The site on this target, an XRE-family helix-turn-helix transcriptional regulator from Nannocystis, poses a mixed chemical problem. Its helices expose leucine, isoleucine and valine among charged and polar side chains, so a binder has to cover greasy surface while accommodating groups that prefer water. All structures and binding outcomes here were computed predictions, with no assay behind them.

Target sequence: MSEELYDLAREQYERRYMAALAQRIRAIREERGLTQQSVARAAGIASDMVSRLENGHYTSPGLRTLLRIADGMGVPLALLLPDLPGPAASPESTLLALLNSIAQRAQPHELELLLDLAKVVIGRDRP

Starting binder, two helices joined by a loop: DELEEEFEATFRRLKPEMKRAAAEFEEVARAHEERRAADPDYDPDDPEADAEFDAAYRYYQYRMDFFYDMFEFMYLLLQ

The two are predicted to dock like this:
């Protein structure tokens, strides 16, 4: 279980990173008043490639594709790359943040699961 | 031991739900790509062109955030 949970944390980081990259491309493009088609045209890539990346349909772009998109927007590649913390960077500082995130997103039956876990954790610590 | 048992049960309950939600989004994404490829008038700059896909993607992100954060929470508690 521990190795599988670690692998899932790495997958979550990658998923969040690609979502952040997509949002950053969109933000830069809109800031510069560019359309998705005009960026694709300037980058020499398929007309819908920018749309697919921004909307999360294209989650594994190659470095060359990202360079072409950056060139098409007139920015260095580094501006496309978000600065997200890696997985497991600060375990103690993240427990409260994780609990808050879980509580805000849980469906009713998932909240029941969270409460069941909490009862076990609290009961474990009682003398 | 009781904590590990409860976490294992929770993991067994949630992992299939996460995989199902991911598979549902994959199907929406595949169908959207096919519609887009078949439409000669597709305009990616039309704000409505991808509206259904965008909503599905936001819901998918919301669900994945819950599942992965729950798994990380359990991982940290087991340390």
């Amino acid at each position: 279980m521990s190795e599988e949970l670690y692998d899932l944390a790495r997958e979550q980081y990658e998923r969040r990173y690609m979502a952040a990259l997509a949002q950053r491309i969109r933000a830069i493009r809109e800031e510069r008043g560019l359309t998705q088609q005009s960026v694709a045209r300037a980058a020499g890539i398929a007309s819908d490639m920018v749309s697919r990346l921004e909307n999360g349909h294209y989650t594994s772009p190659g470095l060359r594709t990202l360079l072409r998109i950056a060139d098409g927007m007139g920015v260095p590649l580094a501006l496309l790359l978000p600065d997200l913390p890696g997985p497991a960077a600060s375990p103690e500082s993240t427990l409260l943040a994780l609990l808050n995130s879980i509580a805000q997103r849980a469906q009713p039956h998932e909240l029941e699961l969270l409460l069941d876990l909490a009862k076990v954790v609290i009961g474990r610590d009682r003398p | 031991d009781e904590l590990e048992e409860e976490f294992e049960a929770t993991f067994r309950r949630l992992k299939p739900e996460m995989k199902r939600a991911a598979a549902e989004f994959e199907e929406v994404a595949r169908a959207h790509e096919e519609r887009r490829a078949a439409d000669p008038d597709y305009d990616p700059d039309d704000p409505e062109a991808d509206a259904e896909f965008d909503a599905a993607y936001r819901y998918y992100q919301y669900r994945m955030d819950f599942f992965y954060d729950m798994f990380e929470f359990m991982y940290l508690l087991l340390q």

Every substitution was in the binder, and each mutant was compared with the best design so far.

## Mutant 1: D45N/D50N/F53Q/D65Q

D45 touched target T35–Q37, D50 hydrogen-bonded to target S51 and N55, and F53 lay against target N55 and H57. D65 formed salt bridges with target R15, R16 and R105. The calculation disfavored the mutant. Q65 kept only packing against R105, while N45 and N50 made glancing contacts. Neutralizing an acid among arginines probably contributed.

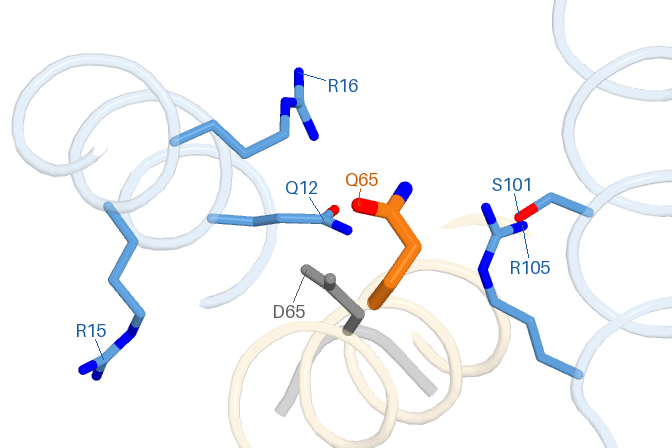
D65Q near target Q12, R15, R16 and R105, with the old side chain gray, the new one orange and target residues blue. Throughout, dashed lines are the polar contacts of just the one model drawn; the description keeps to bonds found in a majority of the models.

## Mutant 2: F11D/A29I/Y75E/L78A

F11 covered target E4, L5 and L8, Y75 touched target L5, and A29 and L78 only grazed the target. This was a poorer predicted binder. The pose shifted, and none of the new residues held a steady contact. Carboxylates were presumably poor replacements for rings covering leucines.

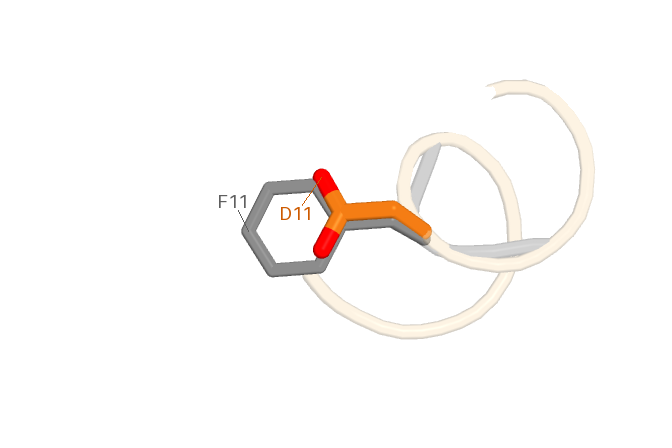
F11D, with the old binder laid onto the new pose and no target residue close enough to draw.

## Mutant 3: F67Y/M70F

F67 brushed target E110, and M70 sat against target I102 and L114. The calculation favored the pair, and both were carried forward. Y67 remained peripheral, whereas F70 also reached target L113 and L117. The ring probably filled this hydrophobic patch more fully, although its effect was not isolated.

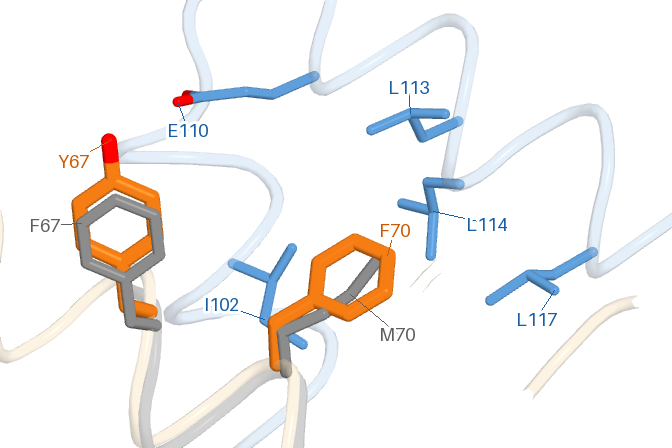
M70F and F67Y with target I102, E110, L113, L114 and L117.

## Mutant 4: D45N/F53W/Y68Q

D45 touched target T35 and Q36, and F53 target N55 and H57. Y68 lay across target L8, E11 and Q12, hydrogen-bonding to E11. A poorer predicted binder resulted. N45 bonded to target Q37, W53 retained only H57, and Q68 touched target Q12 and R16. Losing tyrosine's combination of ring and hydroxyl may have mattered.

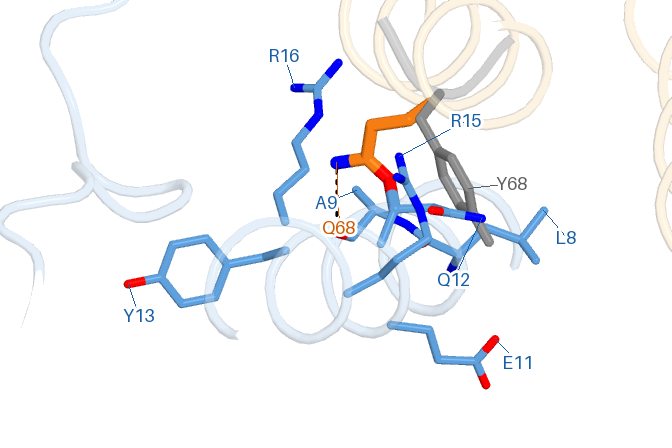
Y68Q with target L8, E11, Q12 and R16.

## Mutant 5: L14A/M64R/D69R

L14 contacted target L113, and M64 target R15. D69 paired with target R16, bonded to target S101 and touched target L98. The mutant was strongly disfavored by the calculation. No reliable pose emerged, so its contacts were unknown, but adding arginines beside target arginines could have caused repulsion.

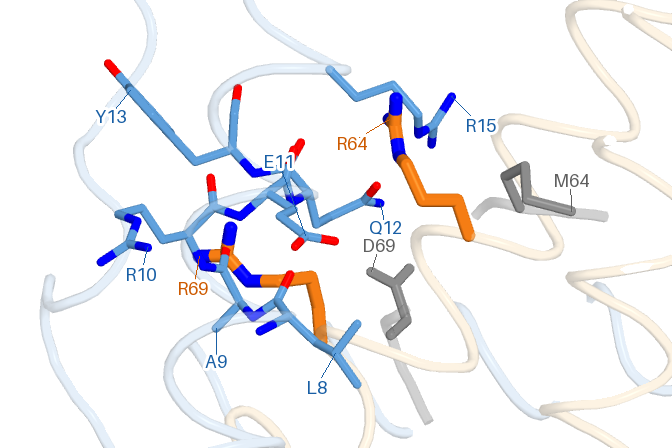
D69R and M64R laid onto the earlier design's pose, near target Q12, Y13 and R15.

## Mutant 6: T10I/D54F/Y57L/E72A

T10 touched target L117, D54 grazed target N55, Y57 met target N55 and G56, and E72 lay against target L98. The mutant was a better predicted binder and became the best design so far. I10 kept L117, F54 and L57 rested on N55, and L57 reached target H57. A72 fitted among target A9, Q12 and L98, while binder Q61 gained backbone hydrogen bonds. Removing charge beside a leucine and adding nonpolar surface plausibly helped.

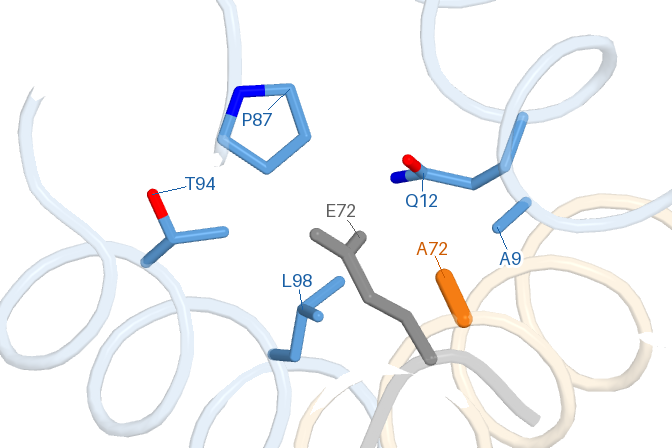
E72A with target A9, Q12 and L98.

## Mutant 7: E6L/Q61E/Y62K/D69Y

E6 touched target L117 and V120, near the like-charged target D116. Q61 bonded to the target backbone at N55 and G56, Y62 at R105. D69 bonded to target Q12 and S101. This was a much poorer predicted binder. L6 and Y69 packed more widely, but the original hydrogen bonds at 61, 62 and 69 disappeared, and K62 put a positive charge beside R105. These costs may have outweighed the packing.

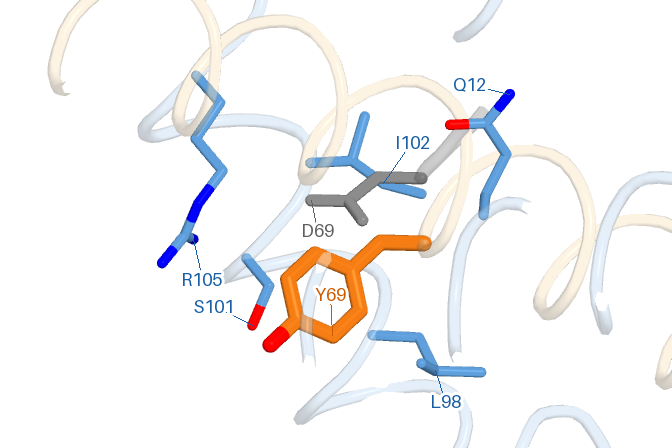
D69Y with target Q12, L98, S101, I102 and R105.

## Mutant 8: F54Y/F71Y

F54 rested on target N55, and F71 on target L5 and L8. The calculation strongly disfavored adding the two hydroxyls. Both rings kept their partners, and Y54 gained a hydrogen bond to target S51. The contacts explained little, though burying a hydroxyl against leucines could have been costly.

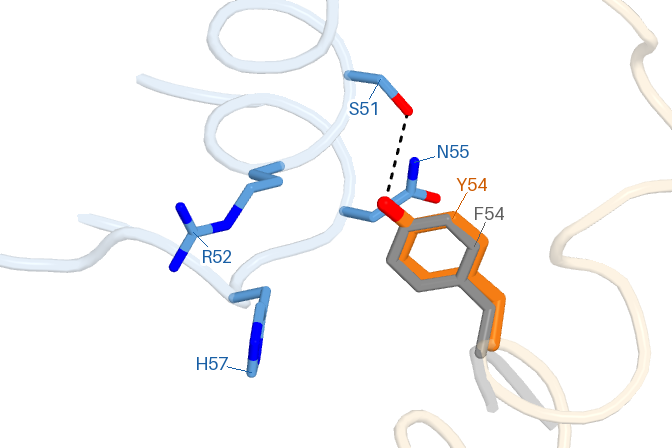
F54Y with target S51, R52, N55 and H57.

## Mutant 9: D1S/V28A/A51P/Y62S

D1 paired with target R124, and Y62 packed and hydrogen-bonded at target R105. V28 and A51 had no steady partners. The set was disfavored by the calculation. S1 lost the salt bridge, and S62 scarcely reached R105. Either loss, or proline disturbing the second helix, could have been responsible.

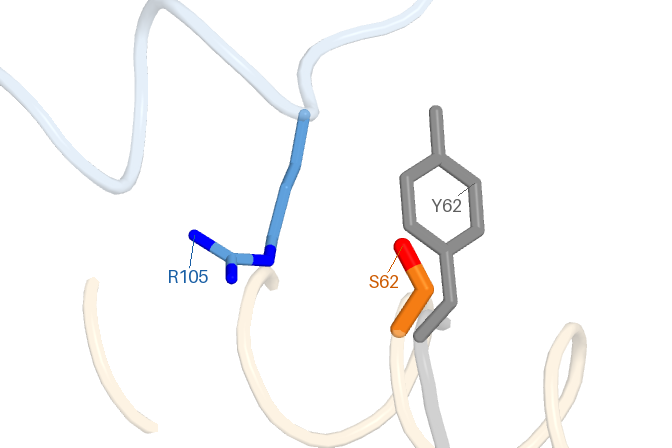
Y62S beside target R105.

## Mutant 10: E5A/A22E/Y62E

Of these three residues, only Y62 held a steady contact, with target R105. The mutant proved a much poorer predicted binder. E62 formed a salt bridge with R105, while A5 and E22 stayed unengaged. Charge pairing apparently could not replace the ring and its backbone hydrogen bond, although the other substitutions may have contributed.

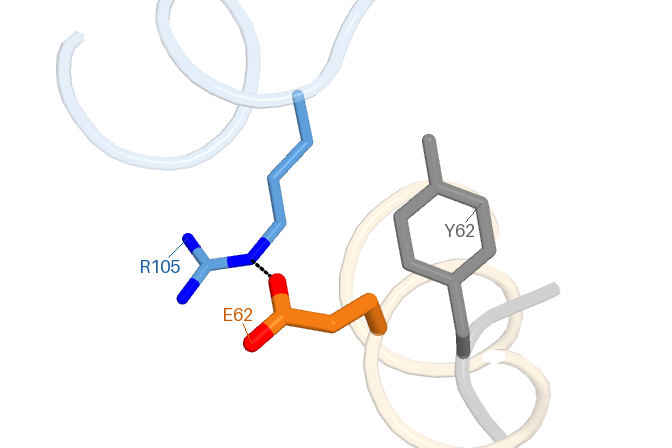
Y62E beside target R105.

## Mutant 11: F7V/A9R/Y59R

F7 touched target M1 and L117, A9 had no steady partner, and Y59 skimmed target Q107. This combination was favored by the calculation and carried forward. R9 formed a salt bridge with target D116, V7 kept M1, and R59 made no lasting contact. Binder M74 picked up L117. The new charge pair, near the acidic binder E6, was a plausible contributor.

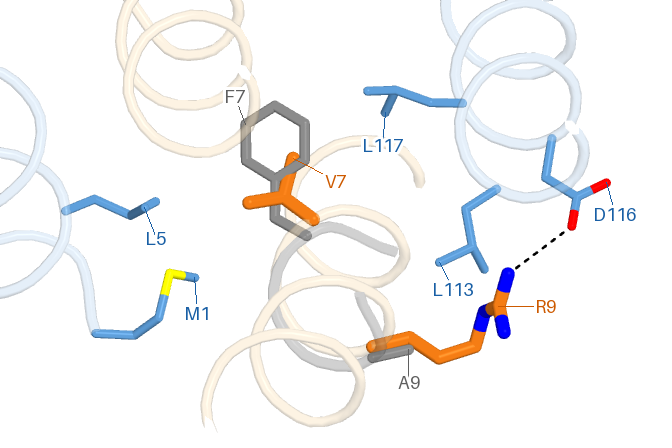
F7V and A9R with target M1, D116 and L117.

## Mutant 12: L3Y/E33Y/Q61W/M64D

L3 lay against target V120 and R124, and Q61 bonded to the backbone of target N55 and G56. M64 grazed target R15, and E33 had no steady contact. The result was a much poorer predicted binder. With no dependable pose, the cause remained unclear, though bulky rings at 3 and 61 may have fitted badly.

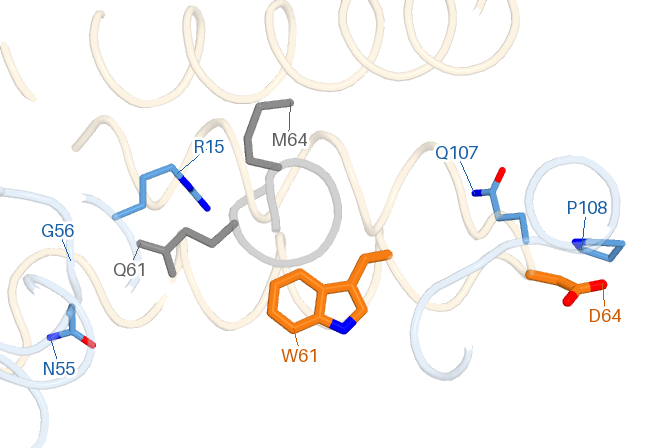
Q61W and M64D laid onto the earlier design's pose, near target R15, N55 and G56.

## Mutant 13: L14P/K15R

L14 touched target L113, and K15 paired with target E4. The calculation strongly disfavored this mutant. Both interactions survived, but binder E2, E6 and I10 each lost a hydrophobic contact. Proline, lacking a backbone NH, probably distorted the first helix.

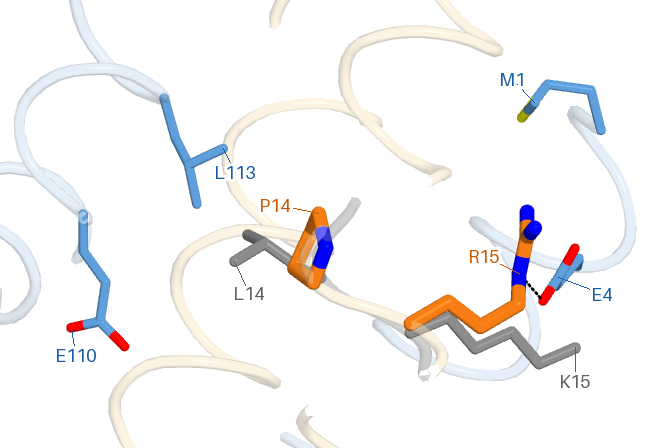
K15R and L14P with target E4 and L113.

## Mutant 14: E2Q/E33M/Y75F

E2 touched target V120, E33 had no steady partner, and Y75 covered target L5, Y6 and A9. This was a poorer predicted binder. Q2 loosened from V120, M33 reached target H57, and F75 exchanged A9 for target S2. These modest changes offered no clear explanation.

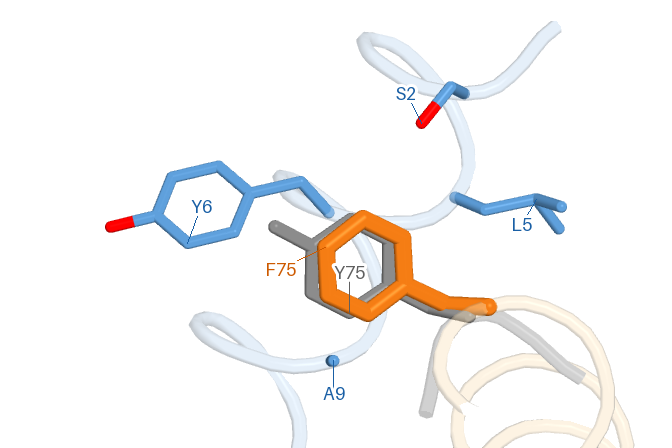
Y75F with target S2, L5, Y6 and A9.

## Mutant 15: V7R/R36K/F71V/M74Y

V7 touched target M1, and R36 paired with target D48. F71 covered target L5 and L8, and M74 bridged target L5 and L117. The mutant was heavily disfavored by the calculation. Its placement was too uncertain to assign contacts, but shrinking one core residue while adding polar groups nearby likely spoiled the hydrophobic fit.

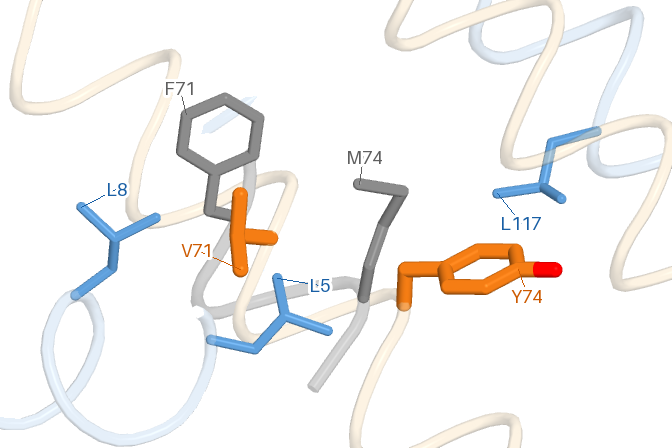
M74Y and F71V laid onto the earlier design's pose, near target L5, L8 and L117.

## Mutant 16: E17R/F54Y/Q61Y/L78F

E17 sat near the like-charged target E110, F54 rested on target N55, and L78 grazed target L5. Q61 bonded to the backbone of target N55 and G56. A much poorer predicted binder emerged. R17 bonded to target H109, Y54 to target R26 and N55, and F78 packed against L5. Y61 touched target A19, however, and lost both backbone bonds, which may have outweighed those gains.

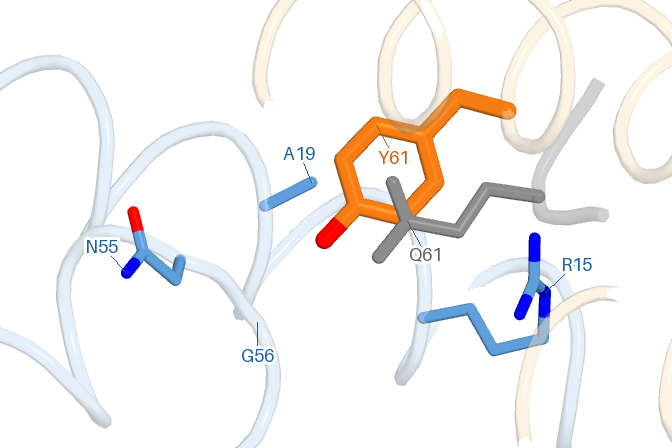
Q61Y with target R15, A19, N55 and G56.

## What the predictions favored

The overall best was mutant 11, which combined F67Y/M70F, T10I/D54F/Y57L/E72A and F7V/A9R/Y59R. It was a much better predicted binder than the start, with a confidently modelled interface.

Final sequence: DELEEEVERIFRRLKPEMKRAAAEFEEVARAHEERRAADPDYDPDDPEADAEFFAALRRYQYRMDFYYDFFAFMYLLLQ

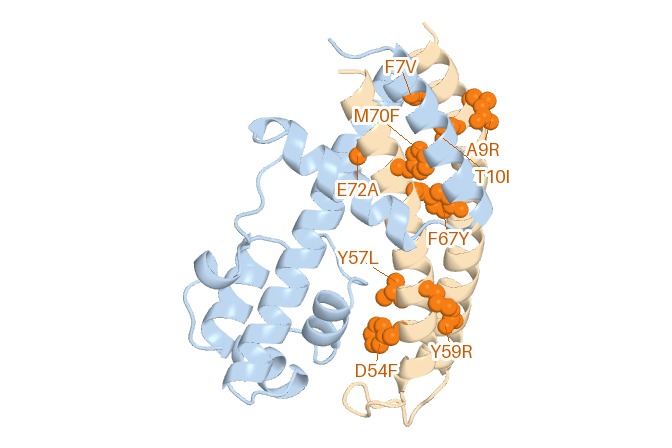
The final complex, with the target pale blue, the binder pale orange and side chains differing from the start as orange spheres.

Because substitutions came in groups, preferences at single positions remained inferences. The predictions favored a hydrophobic core, with binder F11, F71 and Y75 over target L5 and its neighbors. Binder I10, L14, F70, F73 and M74 covered the patch running from target L95 to L117, with a small alanine at 72 beside target L98.

Around that core, they favored matched polar groups: binder R9 opposite target D116, D65 between target R15 and R105, and D69 bonding to target Q12 and S101. Binder Y62 and Y68 each supplied packing and a hydrogen bond, while F54, L57 and Q61 held the region around target N55.

The predictions argued against acids or added hydroxyls on the core leucines, positive charges facing target arginines, proline within helices, and giving up the hydrogen bonds of binder Q61 and Y62 for extra bulk or a salt bridge.